The target is coenzyme PQQ synthesis protein D (PqqD) from Pseudonocardiaceae.

Target sequence: MILRLHPEVSTVDTEEAMVLVDQRSGRSWQLNRTGAVLLRTMLAGHSTEEVANQLSHWCAVPRDQAVADVDELINRLRVAGLLTRA

Starting nanobody, numbered sequentially along the chain: QVQLQESGGGLVQAGGSLRLTCALSERTASAYVVGWFRQPPGKEREFVASLGWRFDEKHYTDSVKGRFTISRDNAENTLYLQMNSLKTEDTAVYYCAAGPPFGYGEEEDYRYWGQGTQVTVSS

The predicted pose of the binder on its target:
Amino acid sequence: MILRLHPEVSTVDTEEAMVLVDQRSGRSWQLNRTGAVLLRTMLAGHSTEEVANQLSHWCAVPRDQAVADVDELINRLRVAGLLTRA
Amino acid sequence: QVQLQESGGGLVQAGGSLRLTCALSERTASAYVVGWFRQPPGKEREFVASLGWRFDEKHYTDSVKGRFTISRDNAENTLYLQMNSLKTEDTAVYYCAAGPPFGYGEEEDYRYWGQGTQVTVSS
């Protein structure tokens, strides 16, 4: 699965967060540093399985929990309309 | 299923200090973003502080910066909120919460919630 931001969604890094701004609505969402790294890794073309493996290793989280967390991140972004399918 | 239990609330005079403790079930302190919210009397629940585990990143609402410190003890699966220089507007039910490791300041970022502990600051 290849994920891409909707063309009208932009990202802004702040000291505290990554902010995704939907230019269509003016709404924003925030991710902490971990969420930002996960999102950038997926947008760089890594599979959700690779990202979950990285999260599990990086944060000492059980593999099944890491998979669920990555899936939840993707679902939240998709429901908010921030992603497209490749 | 993660369970969270707050303790350490109580009555304290303005200018005083109080430390809240949140006991978390297995691996929560090391695996989740954890945080504190509060609900003042007659108001909606609001964000207080959060702690990410990987980068040790901390976020605070502006009204508590410099006065409150969030911390954790991974060996004890315990989250703390040290509250100094307390003011009457800090009176609230305080909740600890845990969620997936990518959010920090919104209630929707958190999946699991404690039952709350009352903090009352008198003048």

All the structures and binding effects we discuss are computed predictions, not measurements.

We begin with V33T/W53S/P101N, and predicted binding is greatly reduced. In the starting nanobody, V33 in CDR1 grazes target N32, and W53 in CDR2 rests against target C59. P101 in CDR3 meets target L55 and D69, and its backbone hydrogen-bonds to N32. The variant cannot be placed reliably. Losing nonpolar surface may matter, but we cannot single out one substitution, and the start remains our working design.

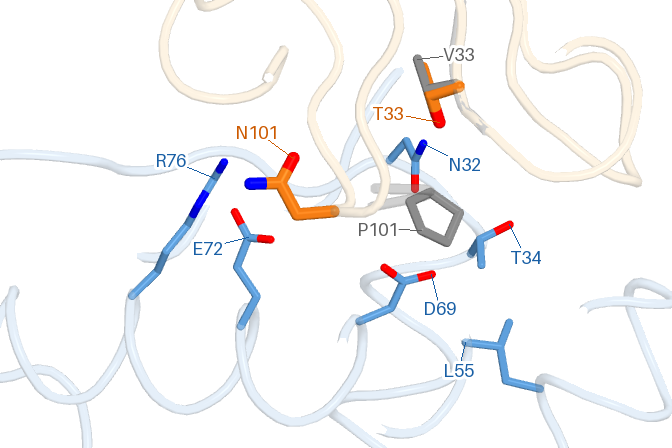
P101N and V33T overlaid on the earlier pose near target N32, L55 and D69, with old side chains gray, new ones orange and target residues blue. The close-ups each come from a single predicted structure, whose polar contacts are dashed; the text goes by what most predictions agree on, which may be fewer bonds.

F102H, in CDR3, gives a poorer predicted binder. The phenylalanine lies against D69, E72, L73 and R76 on a target helix, while its backbone pairs with N32. Histidine yields no dependable pose, perhaps because its smaller, more polar ring suits this surface less well.

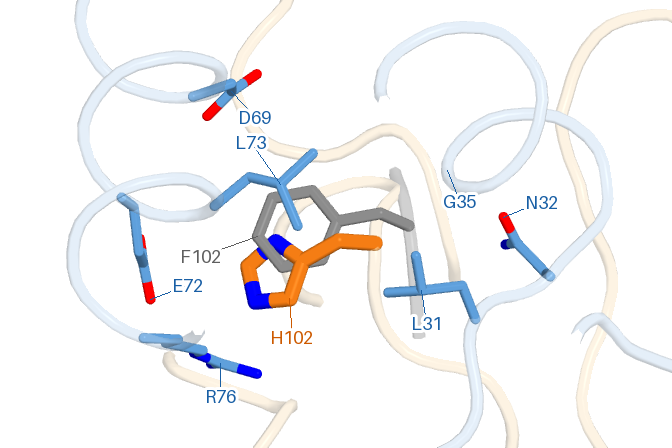
F102H overlaid on the earlier pose, among target N32, D69, E72, L73 and R76.

With G103L, one position along, predicted binding is essentially unchanged. Glycine makes a backbone hydrogen bond to target N32, whereas leucine touches target L31. The exchange appears to break even, and we keep glycine.

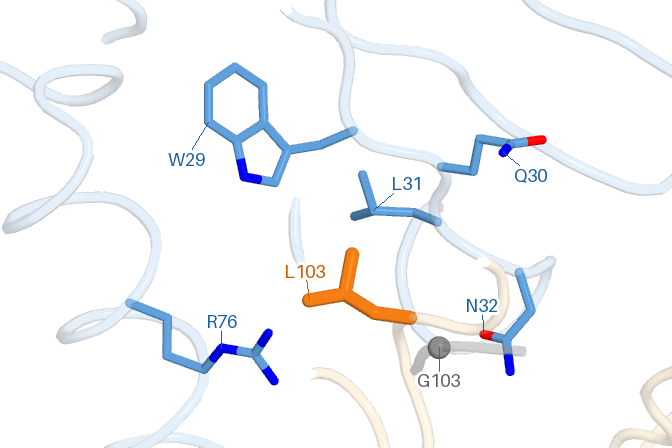
G103L beside target Q30, L31 and N32.

F55S, in CDR2, is computed to be favorable. Phenylalanine leans on target R33, while serine only brushes T34. Elsewhere, binder S30 gains a hydrogen bond to the target's C59 backbone and F102 reaches target L55, although binder W53 and R54 lose their packing against C59 and W58, respectively. Removing the ring may let the loops settle differently. This becomes the working design.

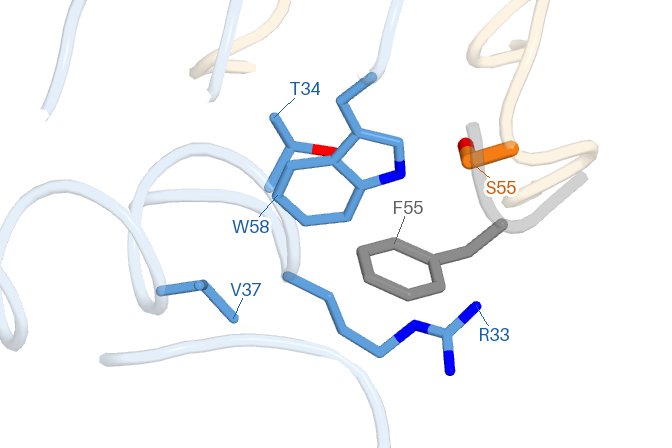
F55S with target R33, T34 and W58.

Next comes V34L/G52L/G103L, which reduces predicted binding. Binder position 34, in CDR1, has no lasting target contact with either side chain. In CDR2, L52 skims target N32 and T34, which glycine did not engage, and L103 again trades the N32 bond for contact with L31. Binder Y104 gains a backbone bond to target Q30, and binder E108 a salt bridge to R27. These gains do not explain the decline, and we discard the variant.

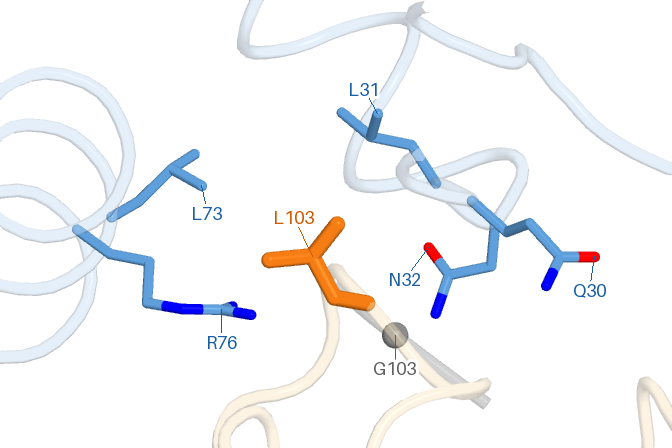
G103L near target L31, N32 and L73.

G103L alone, now on the S55 background, is computed to be strongly unfavorable. Leucine makes the same exchange of N32 for L31. Binder F102 picks up target T34, while binder H59 stops resting against E16. Those small changes hardly account for so large a drop, but notice that a previously neutral substitution behaves differently after one change in another loop.

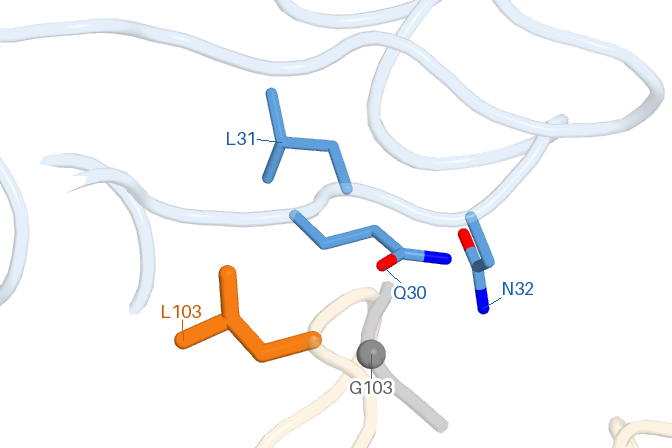
G103L next to target Q30, L31 and N32.

P100D makes a much poorer predicted binder. This CDR3 proline sits against target D69, and the variant has no trustworthy pose. Aspartate would bring a negative charge toward an acidic patch, and removing proline may also loosen the loop.

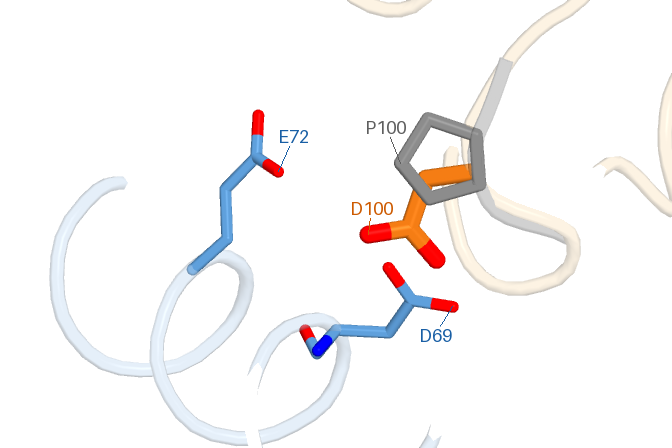
P100D overlaid on the earlier pose, by target D69 and E72.

R54S, in CDR2, leaves predicted binding about the same. Arginine touches target C59 and hydrogen-bonds to the W58 backbone. Serine keeps the C59 contact and bonds to that residue's backbone instead. In this pose a small polar group seems sufficient, but with nothing gained, arginine stays.

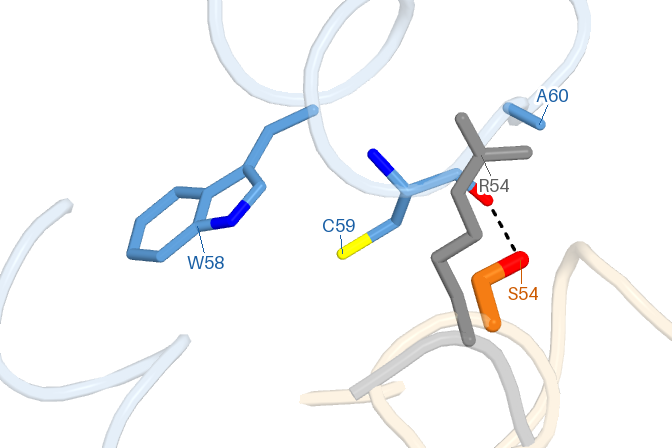
R54S alongside target W58, C59 and A60.

For G52L on its own, predicted binding is reduced. Glycine has no persistent target contact, and leucine adds only a glancing one with N32 and T34. Meanwhile, binder E57 loses its bond to the target's R33 backbone, and F102 leaves target L38 and L55. The added bulk probably disturbs better contacts than it supplies.

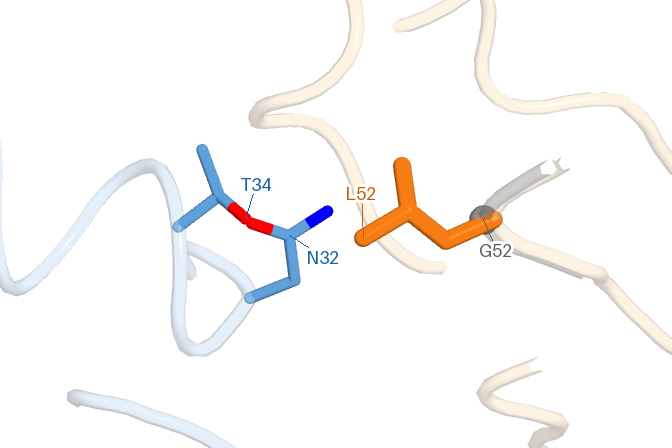
G52L facing target N32 and T34.

E57T, also in CDR2, is computed to be unfavorable. Glutamate lies along target N32 and R33 and hydrogen-bonds to the R33 backbone, while threonine holds no stable contact. Binder F102 also slips from target G35, L38 and L55 toward E72, and P101 picks up L55. Threonine is probably too short to reach the start of this helix, where exposed backbone amides suit a carboxylate.

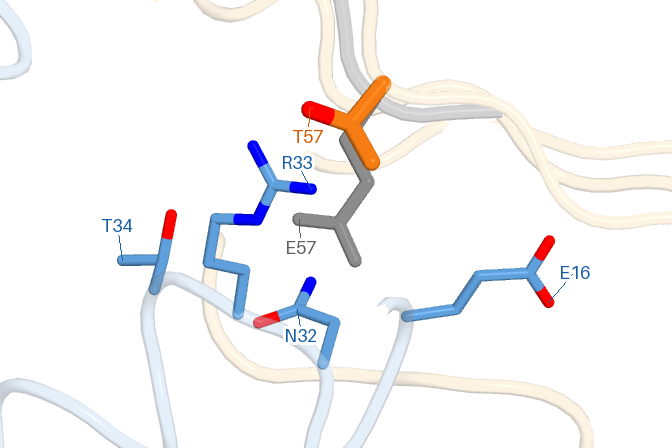
E57T with target E16, N32, R33 and T34.

With A31G/G103L/R111D, predicted binding is greatly improved, and the pose shifts. In CDR1, alanine's contact with target V61 gives way to a backbone hydrogen bond from glycine to D69. L103 gives up the N32 bond but now nestles among target W29, L31, L73 and R76. In CDR3, position 111 reverses charge and changes salt-bridge partners, from target D69 and E72 to R76.

Binder R54 now pairs with target D69 and touches V61, and E57 bonds to the target's T34 backbone. Binder S30, R54 and P101 give up their earlier hydrogen bonds. Plausibly, the shift gives leucine a fuller hydrophobic seat than it found alone, but we cannot divide the credit among the substitutions. All three enter the working design.

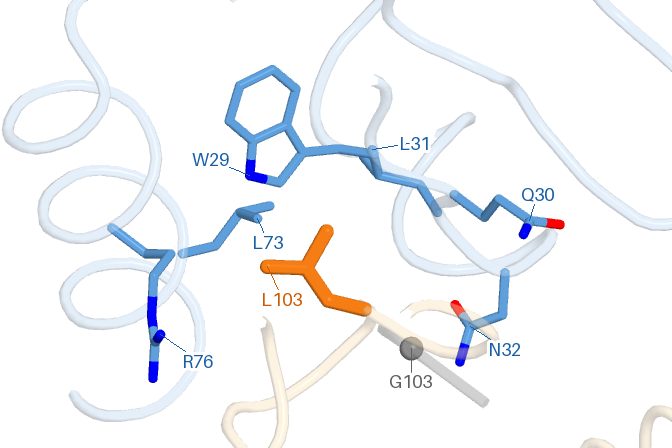
G103L amid target W29, L31, L73 and R76.

R54K gives a poorer predicted binder. Arginine now contacts target C59 and V61, hydrogen-bonds to Q65 and forms the D69 salt bridge. Lysine keeps only V61, and binder L103 loses target R76. Serine was tolerated in the earlier pose, but this one seems to need arginine's reach and branched hydrogen-bonding group. Charge alone is not enough.

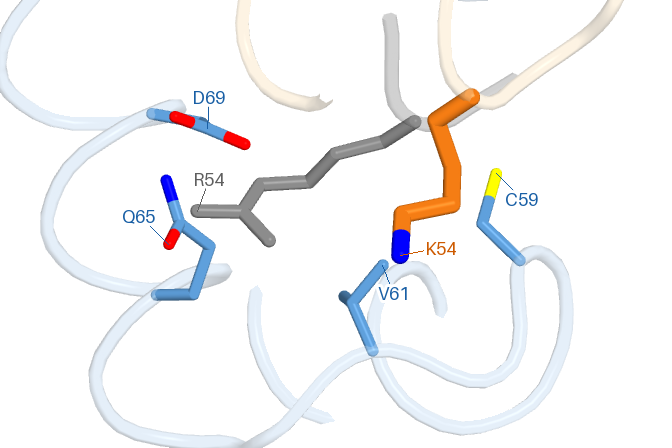
R54K near target C59, V61, Q65 and D69.

Predicted binding is sharply reduced by Y104D. This CDR3 tyrosine covers target A17, Q30, L31 and N32 and hydrogen-bonds to Q30. Aspartate preserves the hydrogen bonding but none of the packing. Binder H59 also loses its bond to target E16, P100 leaves E72, and L103 leaves W29. The ring's broad surface is probably what counts.

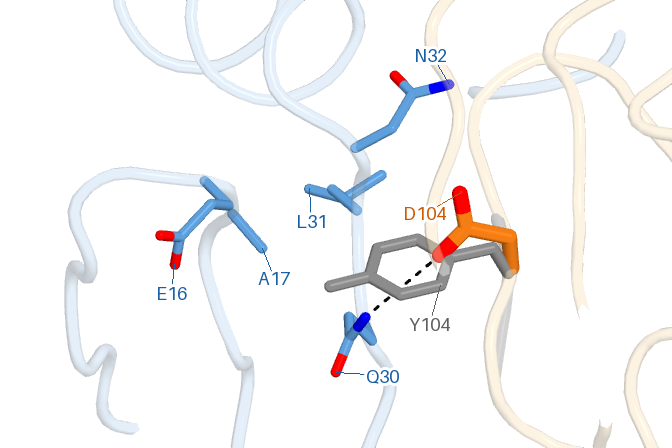
Y104D with target A17, Q30, L31 and N32.

P100L/Y104R/E106P, all in CDR3, is computed to be highly unfavorable. It replaces the proline lying against target E72 and R76, the tyrosine we just discussed, and a glutamate that hydrogen-bonds to target S28 and Q30. No reliable pose emerges. Lost contacts and altered loop geometry could both contribute, and the individual effects cannot be separated.

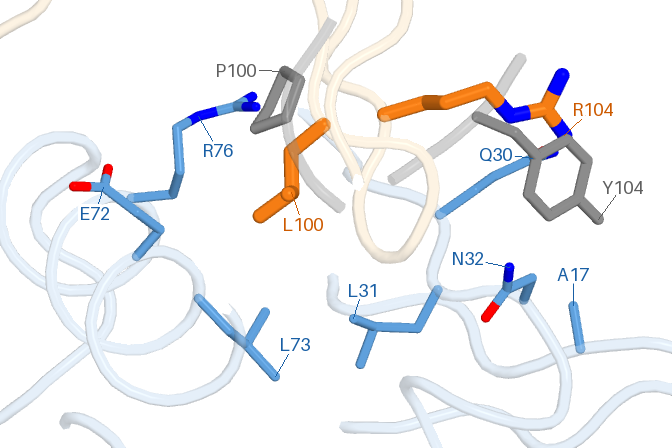
Y104R and P100L with target A17, Q30, N32, E72 and R76.

After S30R, in CDR1, predicted binding is effectively unchanged. Serine now only grazes target D69, and arginine forms no lasting contact despite that nearby negative charge. The position looks peripheral in this pose, so we retain serine.

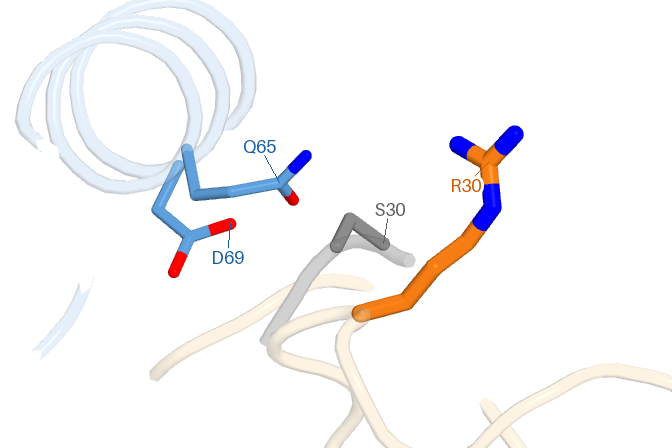
S30R near target Q65 and D69.

F102T yields a poorer predicted binder. Phenylalanine lies among target T34, G35, L38, D69 and L73. Threonine keeps the backbone pairing with N32 but touches only G35 and L73. Binder P101 regains its N32 bond, while E57 loses its bonds to target T34, and H59 its bond to E16. Together with the histidine result, this suggests a site that prefers a large, nonpolar ring.

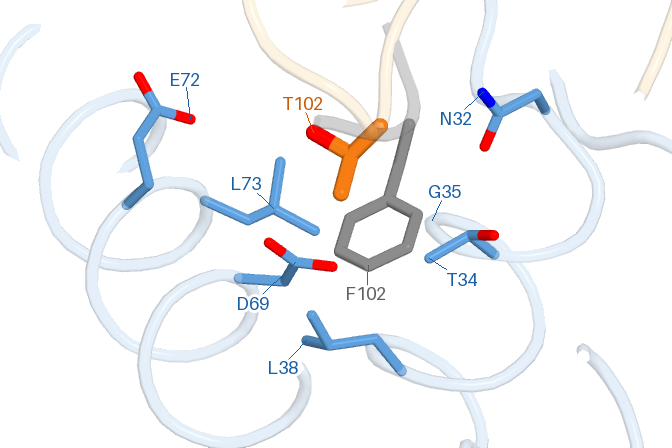
F102T among target N32, T34, G35, L38, D69 and L73.

The best design overall therefore carries A31G/F55S/G103L/R111D. It is a much better predicted binder than the start, although confidence in its modelled interface is only moderate.

Final sequence: QVQLQESGGGLVQAGGSLRLTCALSERTASGYVVGWFRQPPGKEREFVASLGWRSDEKHYTDSVKGRFTISRDNAENTLYLQMNSLKTEDTAVYYCAAGPPFLYGEEEDYDYWGQGTQVTVSS

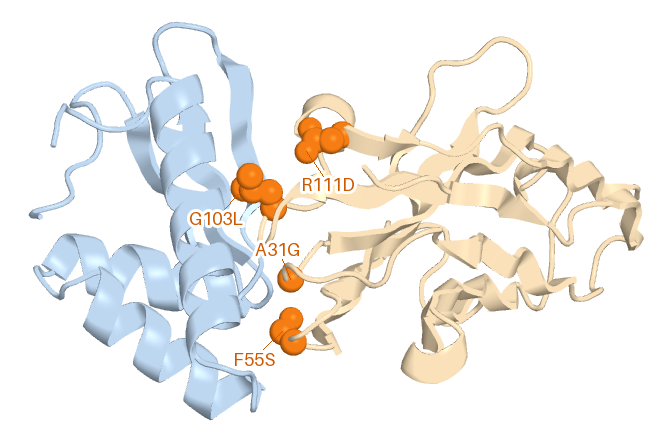
The whole final complex, with the target pale blue, the binder pale orange and side chains that differ from the start as orange spheres.

So what does this target want? The predictions favor a hydrophobic CDR3 core: F102 between the target's helices, Y104 across A17 and Q30 to N32, and both backbones hydrogen-bonded to the target. Leucine at binder position 103 fits against target W29, L31, L73 and R76, but is favored only in the company of G31 and D111.

Around that core, the models favor long polar side chains and matched charges. Binder R54 reaches target Q65 and D69, E57 reaches N32 to T34, and D109 and D111 pair with target R27 and R76. Small residues suit binder positions 52 and 55.

The predictions argue against smaller polar replacements for binder F102 or Y104, shortening E57, lysine at 54 in the final pose, and aspartate in place of P100 near the target's acidic patch. They also suggest judging each substitution in its own background, since the same leucine can be neutral, harmful or part of the best design.